# Mutating a nanobody against a bacterial iron-molybdenum cofactor biosynthesis protein

The target is a bacterial dinitrogenase iron-molybdenum cofactor biosynthesis domain-containing protein.

Target sequence: MKIGLLCDALGYKLMGAENAGHVKIYTIEDGALHEEEVKRIGDTGKLDVLIGKTMSESVVNSVDADIYLLSGADWVIKALEGYVMGTENMKKYRR

Starting nanobody, numbered sequentially along the chain: QVQLQESGGGLVQAGGSLRLSCAASGSIGNVLQEGWYRQAPGKQRELLASIDDDGDTKYADSVKDRFTISRDNAKNTVYLQINSLKPEDTAVYYCNSFRRIGDRERRLYWGQGTQVTVSS

The two are predicted to dock like this:
């Protein structure tokens, strides 16, 4: 399972689609999460989940993933924790 | 390699209180976030409370006035104080711990659960 988070170029700040050029990717296997390198939007390959503060049509069309919106987190790692733990109120994006 | 053990459950009358404990042992790593959940028969597991490595807490609206999460880092134990118990609080209570165990590796661990039964 691969989780992507819309982010800045360094992979620290969670961003909306209007400001994001990159995606931070985590691979989850058997409860273990492995951090991958930051990639540009469009270079991510297949993702199972994409999280961002906001979405755009161009980002939605560039991925085949379940998409969630989280406006309340400023940091990639906190959004990741919120998804994994179920501790954040995320809104599923409807295509 | 981390093992979580819940304790402190049991039978209690409505209006009573319990303190649940979740003790971690083994090769521990760094705590990122810990949580308490419950599951009643025929229902989905629900988040009750969480505490992160900065000490920030979150609570489900249904319990936020009655439940308090806390952590003792020296004992590697997270607690849930559950007050003013009602029969609808009857469930198996679970803890979990999200930890960093390597440079690029994180892992989520679950306890096996402790039963809380509230009689009217």
């Amino acid at each position: 399972m691969k989780i992507g988070l819309l982010c800045d170029a360094l992979g620290y700040k969670l961003m909306g689609a209007e400001n994001a050029g990159h995606v931070k990717i985590y691979t989850i296997e058997d409860g273990a999460l492995h951090e991958e390198e930051v990639k540009r939007i469009g270079d991510t390959g297949k993702l199972d989940v994409l999280i961002g503060k906001t979405m755009s049509e161009s980002v939605v069309n560039s991925v085949d993933a379940d998409i969630y919106l989280l406006s309340g987190a400023d940091w990639v790692i906190k959004a990741l924790e919120g998804y994994v733990m179920g501790t954040e109120n995320m809104k599923k994006y409807r295509r | 390699q981390v093992q979580l053990q819940e304790s402190g459950g049991g039978l209690v009358q409505a209006g009573g209180s319990l303190r649940l404990s979740c003790a971690a042992s083994g090769s521990i790593g760094n705590v990122l976030q810990e949580g308490w959940y419950r599951q009643a028969p025929g229902k989905q597991r629900e988040l009750l409370a969480s505490i992160d490595d900065d000490g920030d807490t979150k609570y489900a609206d249904s319990v936020k006035d009655r439940f308090t999460i806390s952590r003792d880092n020296a004992k590697n134990t997270v607690y849930l104080q559950i007050n003013s118990l009602k029969p609808e609080d009857t469930a198996v209570y679970y803890c979990n711990s999200f930890r960093r165990i390597g440079d690029r590796e994180r892992r989520l661990y679950w306890g096996q659960g402790t039963q809380v039964t509230v009689s009217s």

All structures and effects on binding here come from computer prediction, and none is measured.

## CDR2 and CDR3 at the target's glutamates

Trial 1 combines K58N, R104K and L108Y. In the starting binder, Lys58 of CDR2 forms a salt bridge with target Glu88. In CDR3, Arg104 rests against target Glu35 and shares a backbone hydrogen bond with it, while Leu108 bonds backbone to backbone with target Gly31 and touches target Val84. By the model's reckoning, this variant is a far weaker binder than its parent, meaning the best design so far. It has no reliable pose, so the loss cannot be traced to any one contact or mutation.

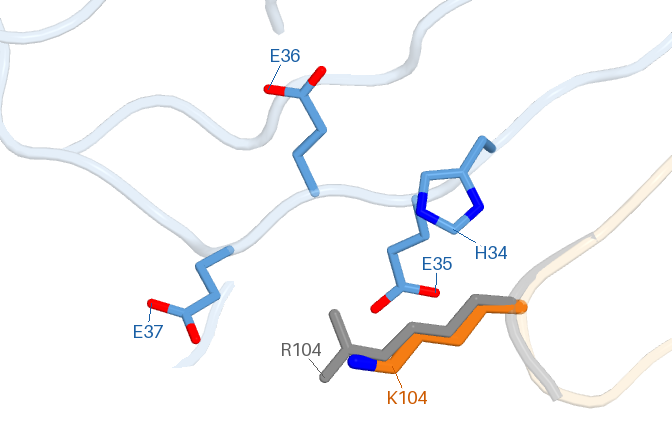
R104K, with the old side chain in gray, the new one in orange, and target His34, Glu35, Glu36 and Glu37 in blue. Only one of the repeated predictions is pictured each time, with dashes for its possible hydrogen bonds; the text goes by what most predictions agree on, which may be fewer bonds.

Trial 2 makes R104M alone, replacing the arginine that lies against target Glu35. The variant's predicted binding underperforms the parent's. Methionine keeps both the backbone bond and the packing, so the likely cost is the missing positive charge beside the target's acidic run of Glu35, Glu36 and Glu37.

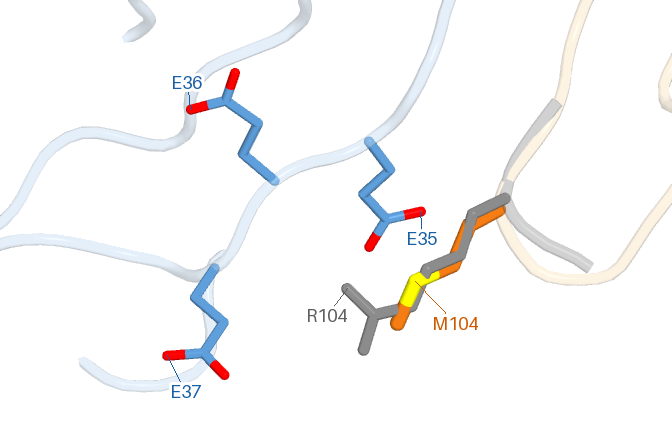
R104M beside target Glu35, Glu36 and Glu37.

## CDR1 and CDR2 along the target's helix and adjoining loop

Trial 3 is L32I in CDR1, where the leucine only grazes Glu81 on the target's helix. Compared with the parent, the computed outcome is a loss. Isoleucine sits more closely against that glutamate, but binder Asp52 and Asp53 lose their salt bridges to target Lys78, and binder Gln33 loses its hydrogen bond to target Thr87. Branching next to the backbone may shift the loops enough to spoil these polar contacts.

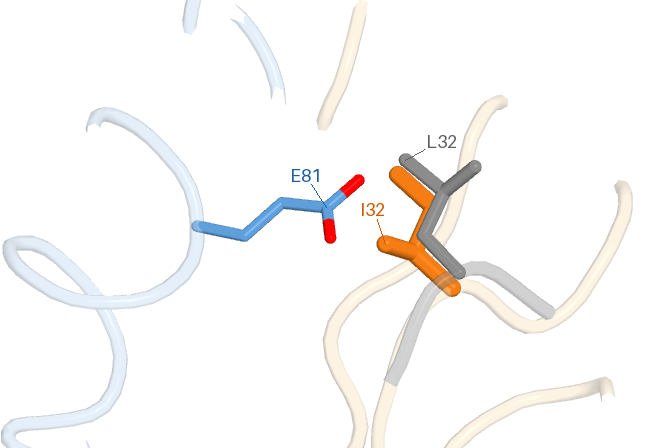
L32I next to target Glu81.

Trial 4, S50Y, replaces a CDR2 serine that hardly reaches target Thr87. According to the structural model, it sharply decreases binding. The tyrosine does pack against that threonine, and binder Arg104 gains a hydrogen bond to the backbone of target Glu35, but the bridge from binder Lys58 to target Glu88 disappears. The ring is probably too bulky for this spot.

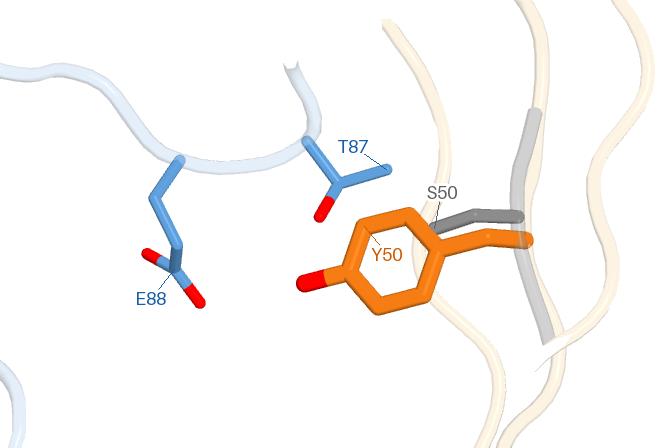
S50Y with target Thr87 and Glu88.

Trial 5 is Q33A. This CDR1 glutamine lies against target Met85 and hydrogen-bonds to target Thr87. The variant shows improved binding in the prediction and becomes the parent. Alanine gives up the hydrogen bond but keeps the methionine contact. Binder Asp54 gains a salt bridge to target Lys78, although binder Asp52 now sits near the like charge of target Glu81. A smaller side chain plausibly lets the loops settle closer to the helix.

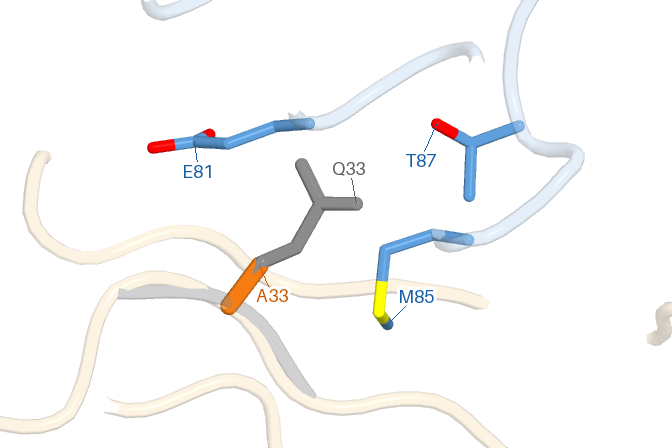
Q33A among target Glu81, Met85 and Thr87.

Trial 6 combines E34T, D54Y and R104N. Binder Glu34 brushes target Met85, binder Asp54 bridges to target Lys78, and binder Arg104 lies along target Glu35. The model rates the variant a weaker binder than the parent. Thr34 remains a marginal contact, Tyr54 scarcely reaches the lysine, and Asn104 keeps only the backbone bond. Binder Phe98 takes over from Asn96 against target Met85, and binder Arg107 picks up target Gly31. Removing two charges that complement the target could explain the loss, but neither change is isolated.

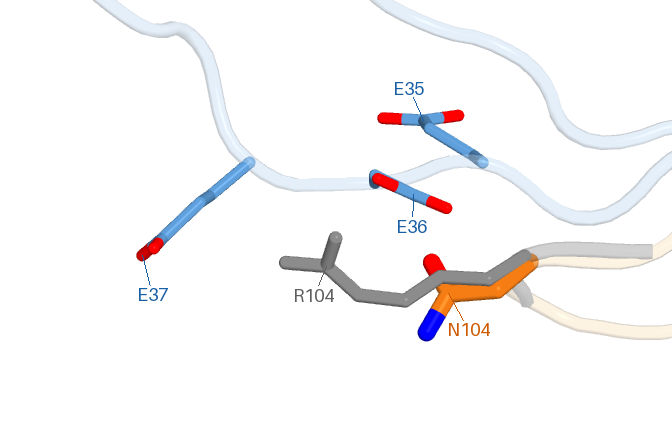
R104N beside target Glu35, Glu36 and Glu37.

## CDR3 along the target's strand and turn

Trial 7 is R107L. The binder's arginine hydrogen-bonds to the backbone of target Asp30 and leans on target Ala32. The variant's modelled binding falls far short of the parent's. Leucine keeps the alanine contact and loses the hydrogen bond. That bond need not be the whole explanation, since a branched, purely hydrocarbon side chain may simply be a poor match for the polar backbone of this turn.

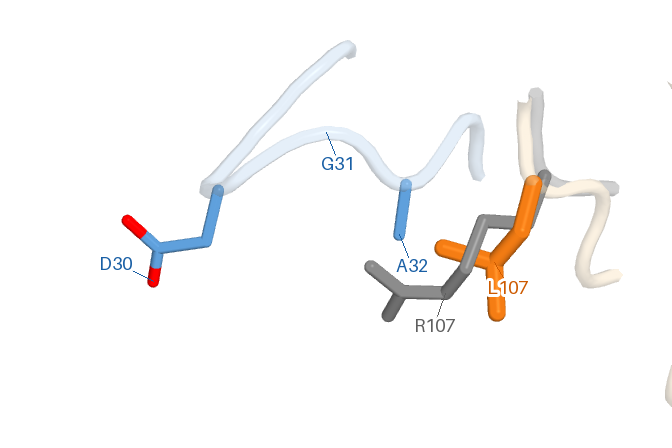
R107L at target Asp30, Gly31 and Ala32.

Trial 8, L108H, changes the binder leucine that pairs its backbone with target Gly31 and touches target Val84. Relative to the parent, the predicted result is a large loss. The model cannot place the variant reliably, so its contacts are unknown. A polar ring presumably fits badly where leucine meets a hydrophobic surface.

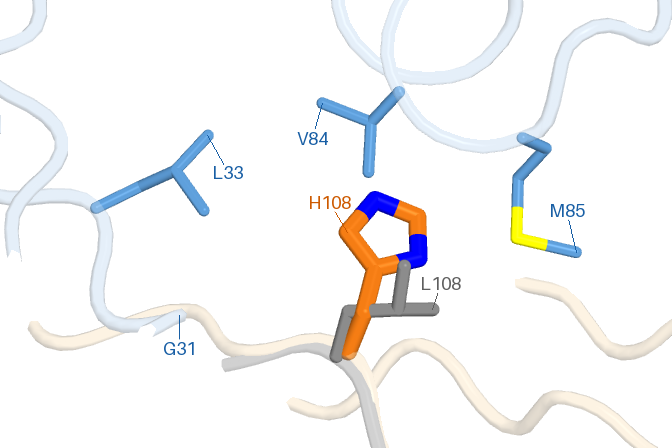
L108H laid onto the parent's pose, with target Gly31, Leu33, Val84 and Met85.

Trial 9 is R106S. Binder Arg106 makes a backbone bond with target Leu33, a salt bridge with target Glu35 and a packing contact with target Ile77. In the structural model, the mutation leaves binding essentially unaffected, and the parent stays. Serine retains only the backbone bond, while binder Leu32 gains contact with target Glu81. The arginine side chain seems to add little overall, perhaps because a surface salt bridge competes with water.

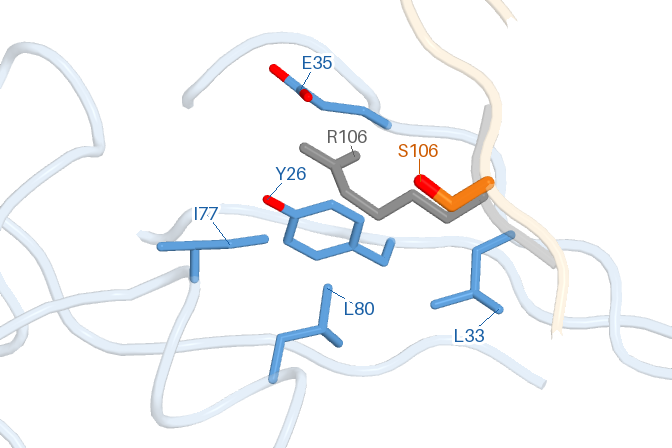
R106S with target Tyr26, Leu33, Glu35, Ile77 and Leu80.

Trial 10, R107H, returns to the arginine that contacts target Asp30 and Ala32. This variant shows better predicted binding and becomes the parent, now carrying Q33A and R107H. Histidine lies against target Gly31 and Ala32. Target His34 gains packing from binder Arg104 and a hydrogen bond from binder Glu105, while binder Asp54 loses its bridge to target Lys78. The bond to target Asp30 is evidently dispensable. A flat, polar ring may fit the turn in a way leucine cannot.

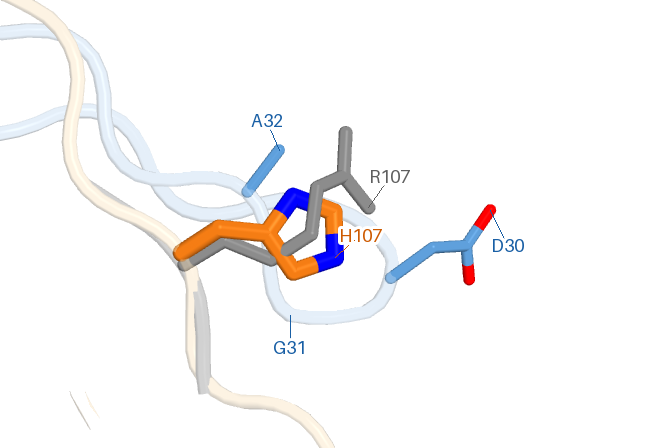
R107H at target Asp30, Gly31 and Ala32.

Trial 11, E105D, shortens the binder glutamate that both touches and hydrogen-bonds to target His34. By the model's reckoning, the variant is about as good a binder as the parent, which is retained. Aspartate keeps the hydrogen bond without the packing, suggesting that either length of acidic side chain will serve.

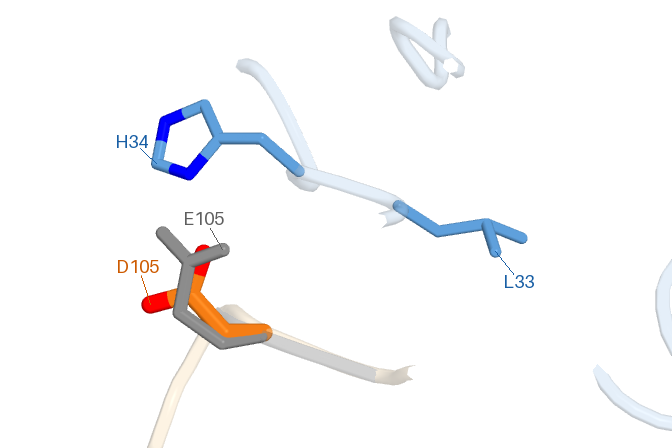
E105D beside target Leu33 and His34.

## The target's Met85 patch and neighboring strand

Trial 12 is N96T, at the base of CDR3, where the asparagine rests on target Met85. Computed binding underperforms the parent's by a wide margin. Threonine hardly reaches the methionine, and a new contact between binder Leu47 and target Gly86 does not compensate. Its shorter reach and early branch probably suit this position poorly.

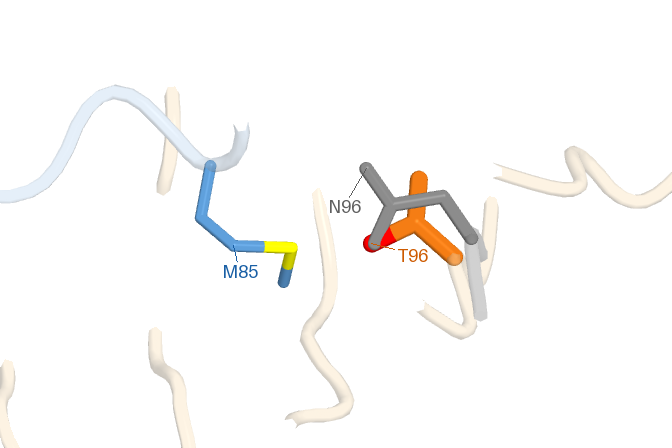
N96T next to target Met85.

Trial 13 combines N96F, R106Y and L108N. In the parent, Asn96 touches target Met85, Arg106 engages target Leu33, Glu35 and Ile77, and Leu108 meets target Gly31 and Val84. The predicted outcome against the parent is a heavy loss, with no dependable pose. Binder positions 96 and 108 have each been sensitive to a single mutation, which makes them suspects, but this trial cannot separate the three changes.

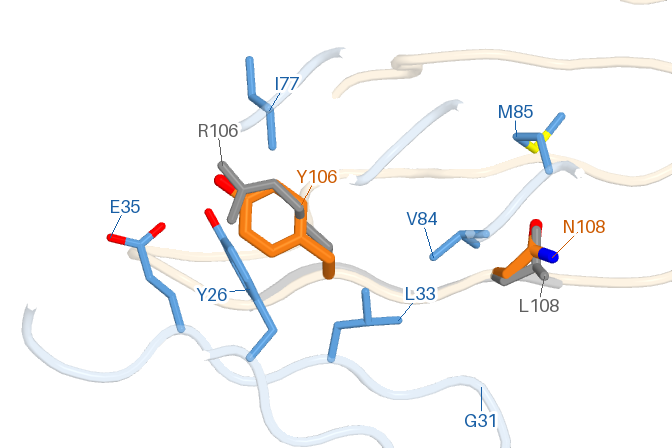
R106Y and L108N laid onto the parent's pose, with target Tyr26, Gly31, Leu33, Glu35, Ile77, Val84 and Met85.

Trial 14, R106Q, again replaces the arginine spanning target Leu33, Glu35 and Ile77. According to the model, binding is about unchanged, so the parent stays. Like serine, glutamine keeps just the backbone bond. Binder Phe98 adds contacts with target Leu80 and Met85, while binder Arg104 loses its packing against target His34 and one hydrogen bond to the backbone of target Glu35. The charge at binder position 106 again appears optional.

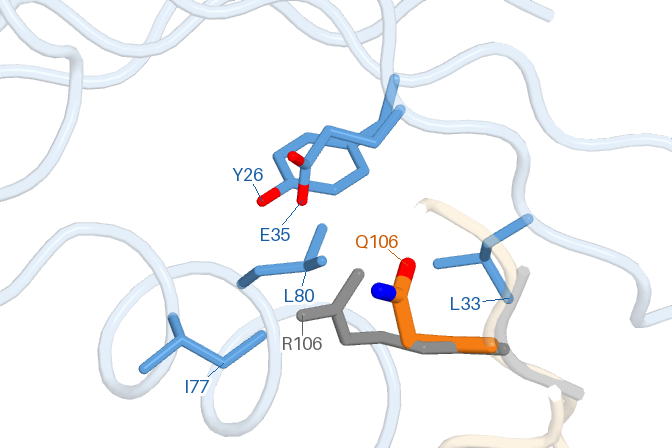
R106Q with target Tyr26, Leu33, Glu35, Ile77 and Leu80.

Trial 15 is R104T. In this parent, the arginine lies against target His34 and Glu35, pairs with the glutamate's backbone and makes a further hydrogen bond to that backbone. The variant shows reduced binding in the model. Threonine keeps only the backbone pairing, and binder Glu105 loses its bond to target His34. Together with R104M, this suggests that a long, positively charged side chain suits the acidic end of the strand.

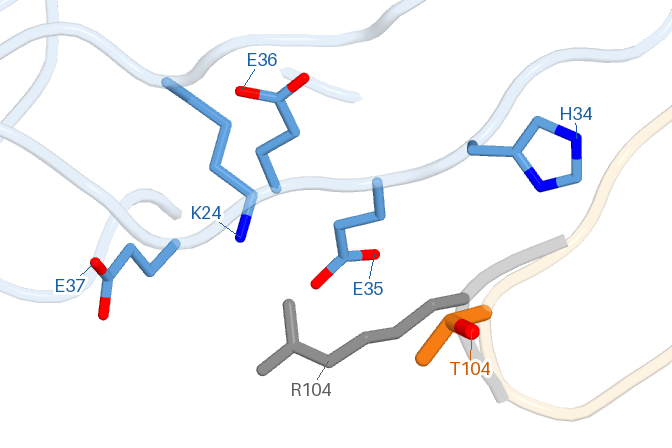
R104T among target Lys24, His34, Glu35, Glu36 and Glu37.

Trial 16, E34V, changes a CDR1 glutamate that only skims target Met85. The model judges the variant a much weaker binder than the parent. Valine makes equally little contact. Elsewhere, binder Ser50 meets target Thr87, binder Asp54 regains its bridge to target Lys78, and binder Asp53 comes near the like charge of target Glu81. That repulsion may contribute, but the contacts do not explain so large a drop.

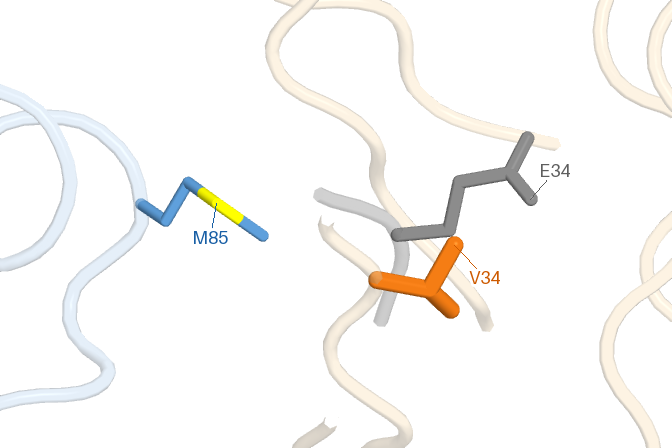
E34V next to target Met85.

Trial 17 combines D54L, F98Y and R104G. Binder Asp54 grazes target Lys78, binder Phe98 nestles among target Leu33, Glu81 and Val84, and binder Arg104 runs along target His34 and Glu35. Predicted binding falls far below the parent's, and no trustworthy pose emerges. Tyrosine may push a hydroxyl into a largely hydrophobic site, and glycine both removes a charge and could loosen the loop, but no single mutation can be blamed.

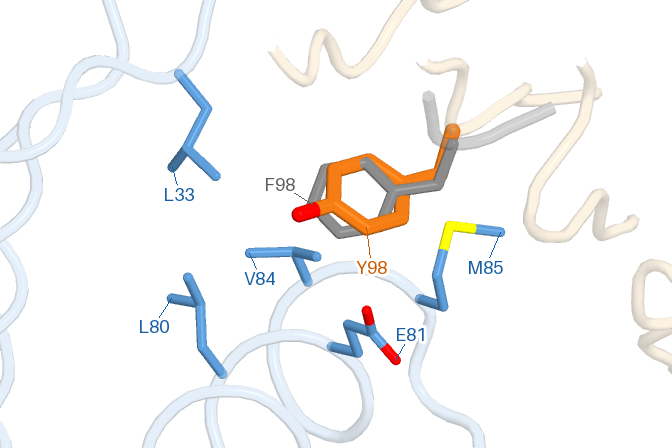
F98Y among target Leu33, Leu80, Glu81, Val84 and Met85.

Trial 18 combines D103E, E105D and R106Y. Binder Asp103 has no consistent target contact, binder Glu105 engages target His34, and binder Arg106 reaches target Leu33, Glu35 and Ile77. Against the parent, the computed outcome is a gain, and all three mutations are kept.

Binder Glu103 still makes no lasting contact, and Asp105 keeps the bond to target His34. Binder Tyr106 preserves the backbone pairing, packs against target Tyr26 and Ile77, and hydrogen-bonds to target Glu35. Binder Leu32 now reaches target Ile77, and binder Phe98 adds target Leu80 and Met85. Meanwhile, binder Asn96, Arg104 and Leu108 lose their packing against target Met85, His34 and Val84, respectively. Tyrosine's combination of ring and hydroxyl is a plausible source of the gain, especially as E105D alone is neutral, but R106Y is never tested by itself.

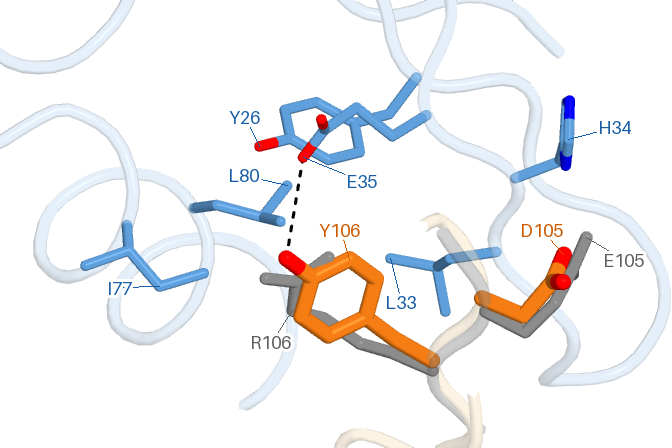
R106Y and E105D with target Tyr26, Leu33, His34, Glu35, Ile77 and Leu80.

## The whole interface

The best design comes from trial 18 and carries Q33A, D103E, E105D, R106Y and R107H. It is predicted to bind far better than the starting nanobody, with a confidently modelled interface.

Final sequence: QVQLQESGGGLVQAGGSLRLSCAASGSIGNVLAEGWYRQAPGKQRELLASIDDDGDTKYADSVKDRFTISRDNAKNTVYLQINSLKPEDTAVYYCNSFRRIGERDYHLYWGQGTQVTVSS

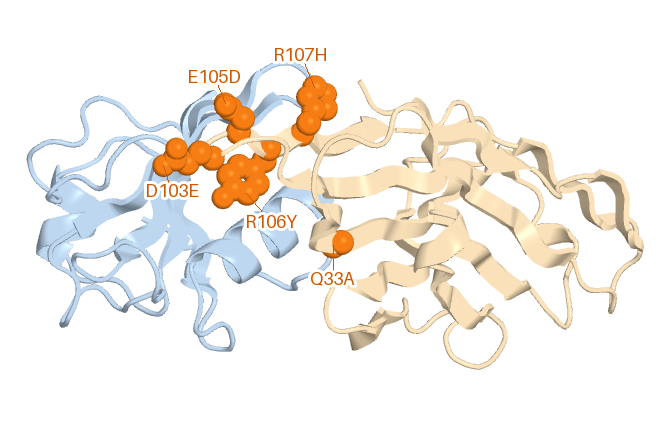
The final complex, with the target in pale blue, the binder in pale orange and the side chains that differ from the start as orange spheres.

The predictions favor a CDR3 that runs alongside the target's strand, with the backbone of binder positions 104, 106 and 108 bonded to target Glu35, Leu33 and Gly31. Along that stretch of the binder, they favor arginine at 104, either acidic residue at 105, histidine at 107 and leucine at 108. Position 106 tolerates serine or glutamine, and holds tyrosine in the best combination.

Against the target's helix, the favored binder places Phe98 in the hydrophobic patch of target Leu33, Leu80, Val84 and Met85, with a small alanine at binder position 33. Complementary charges flank this patch: binder Asp52 and Asp53 meet target Lys78, and binder Lys58 meets target Glu88. From the framework, Tyr37 bonds to the backbone of target Met85 and Leu47 touches target Thr87, though neither is varied here.

The predictions disfavor the β-branched replacements tried at binder positions 32, 34 and 96, a bulky ring at 50, loss of arginine at 104, leucine at 107 and histidine at 108. Several of these positions hardly touch the target in the parent, so a light contact should not be read as freedom to mutate.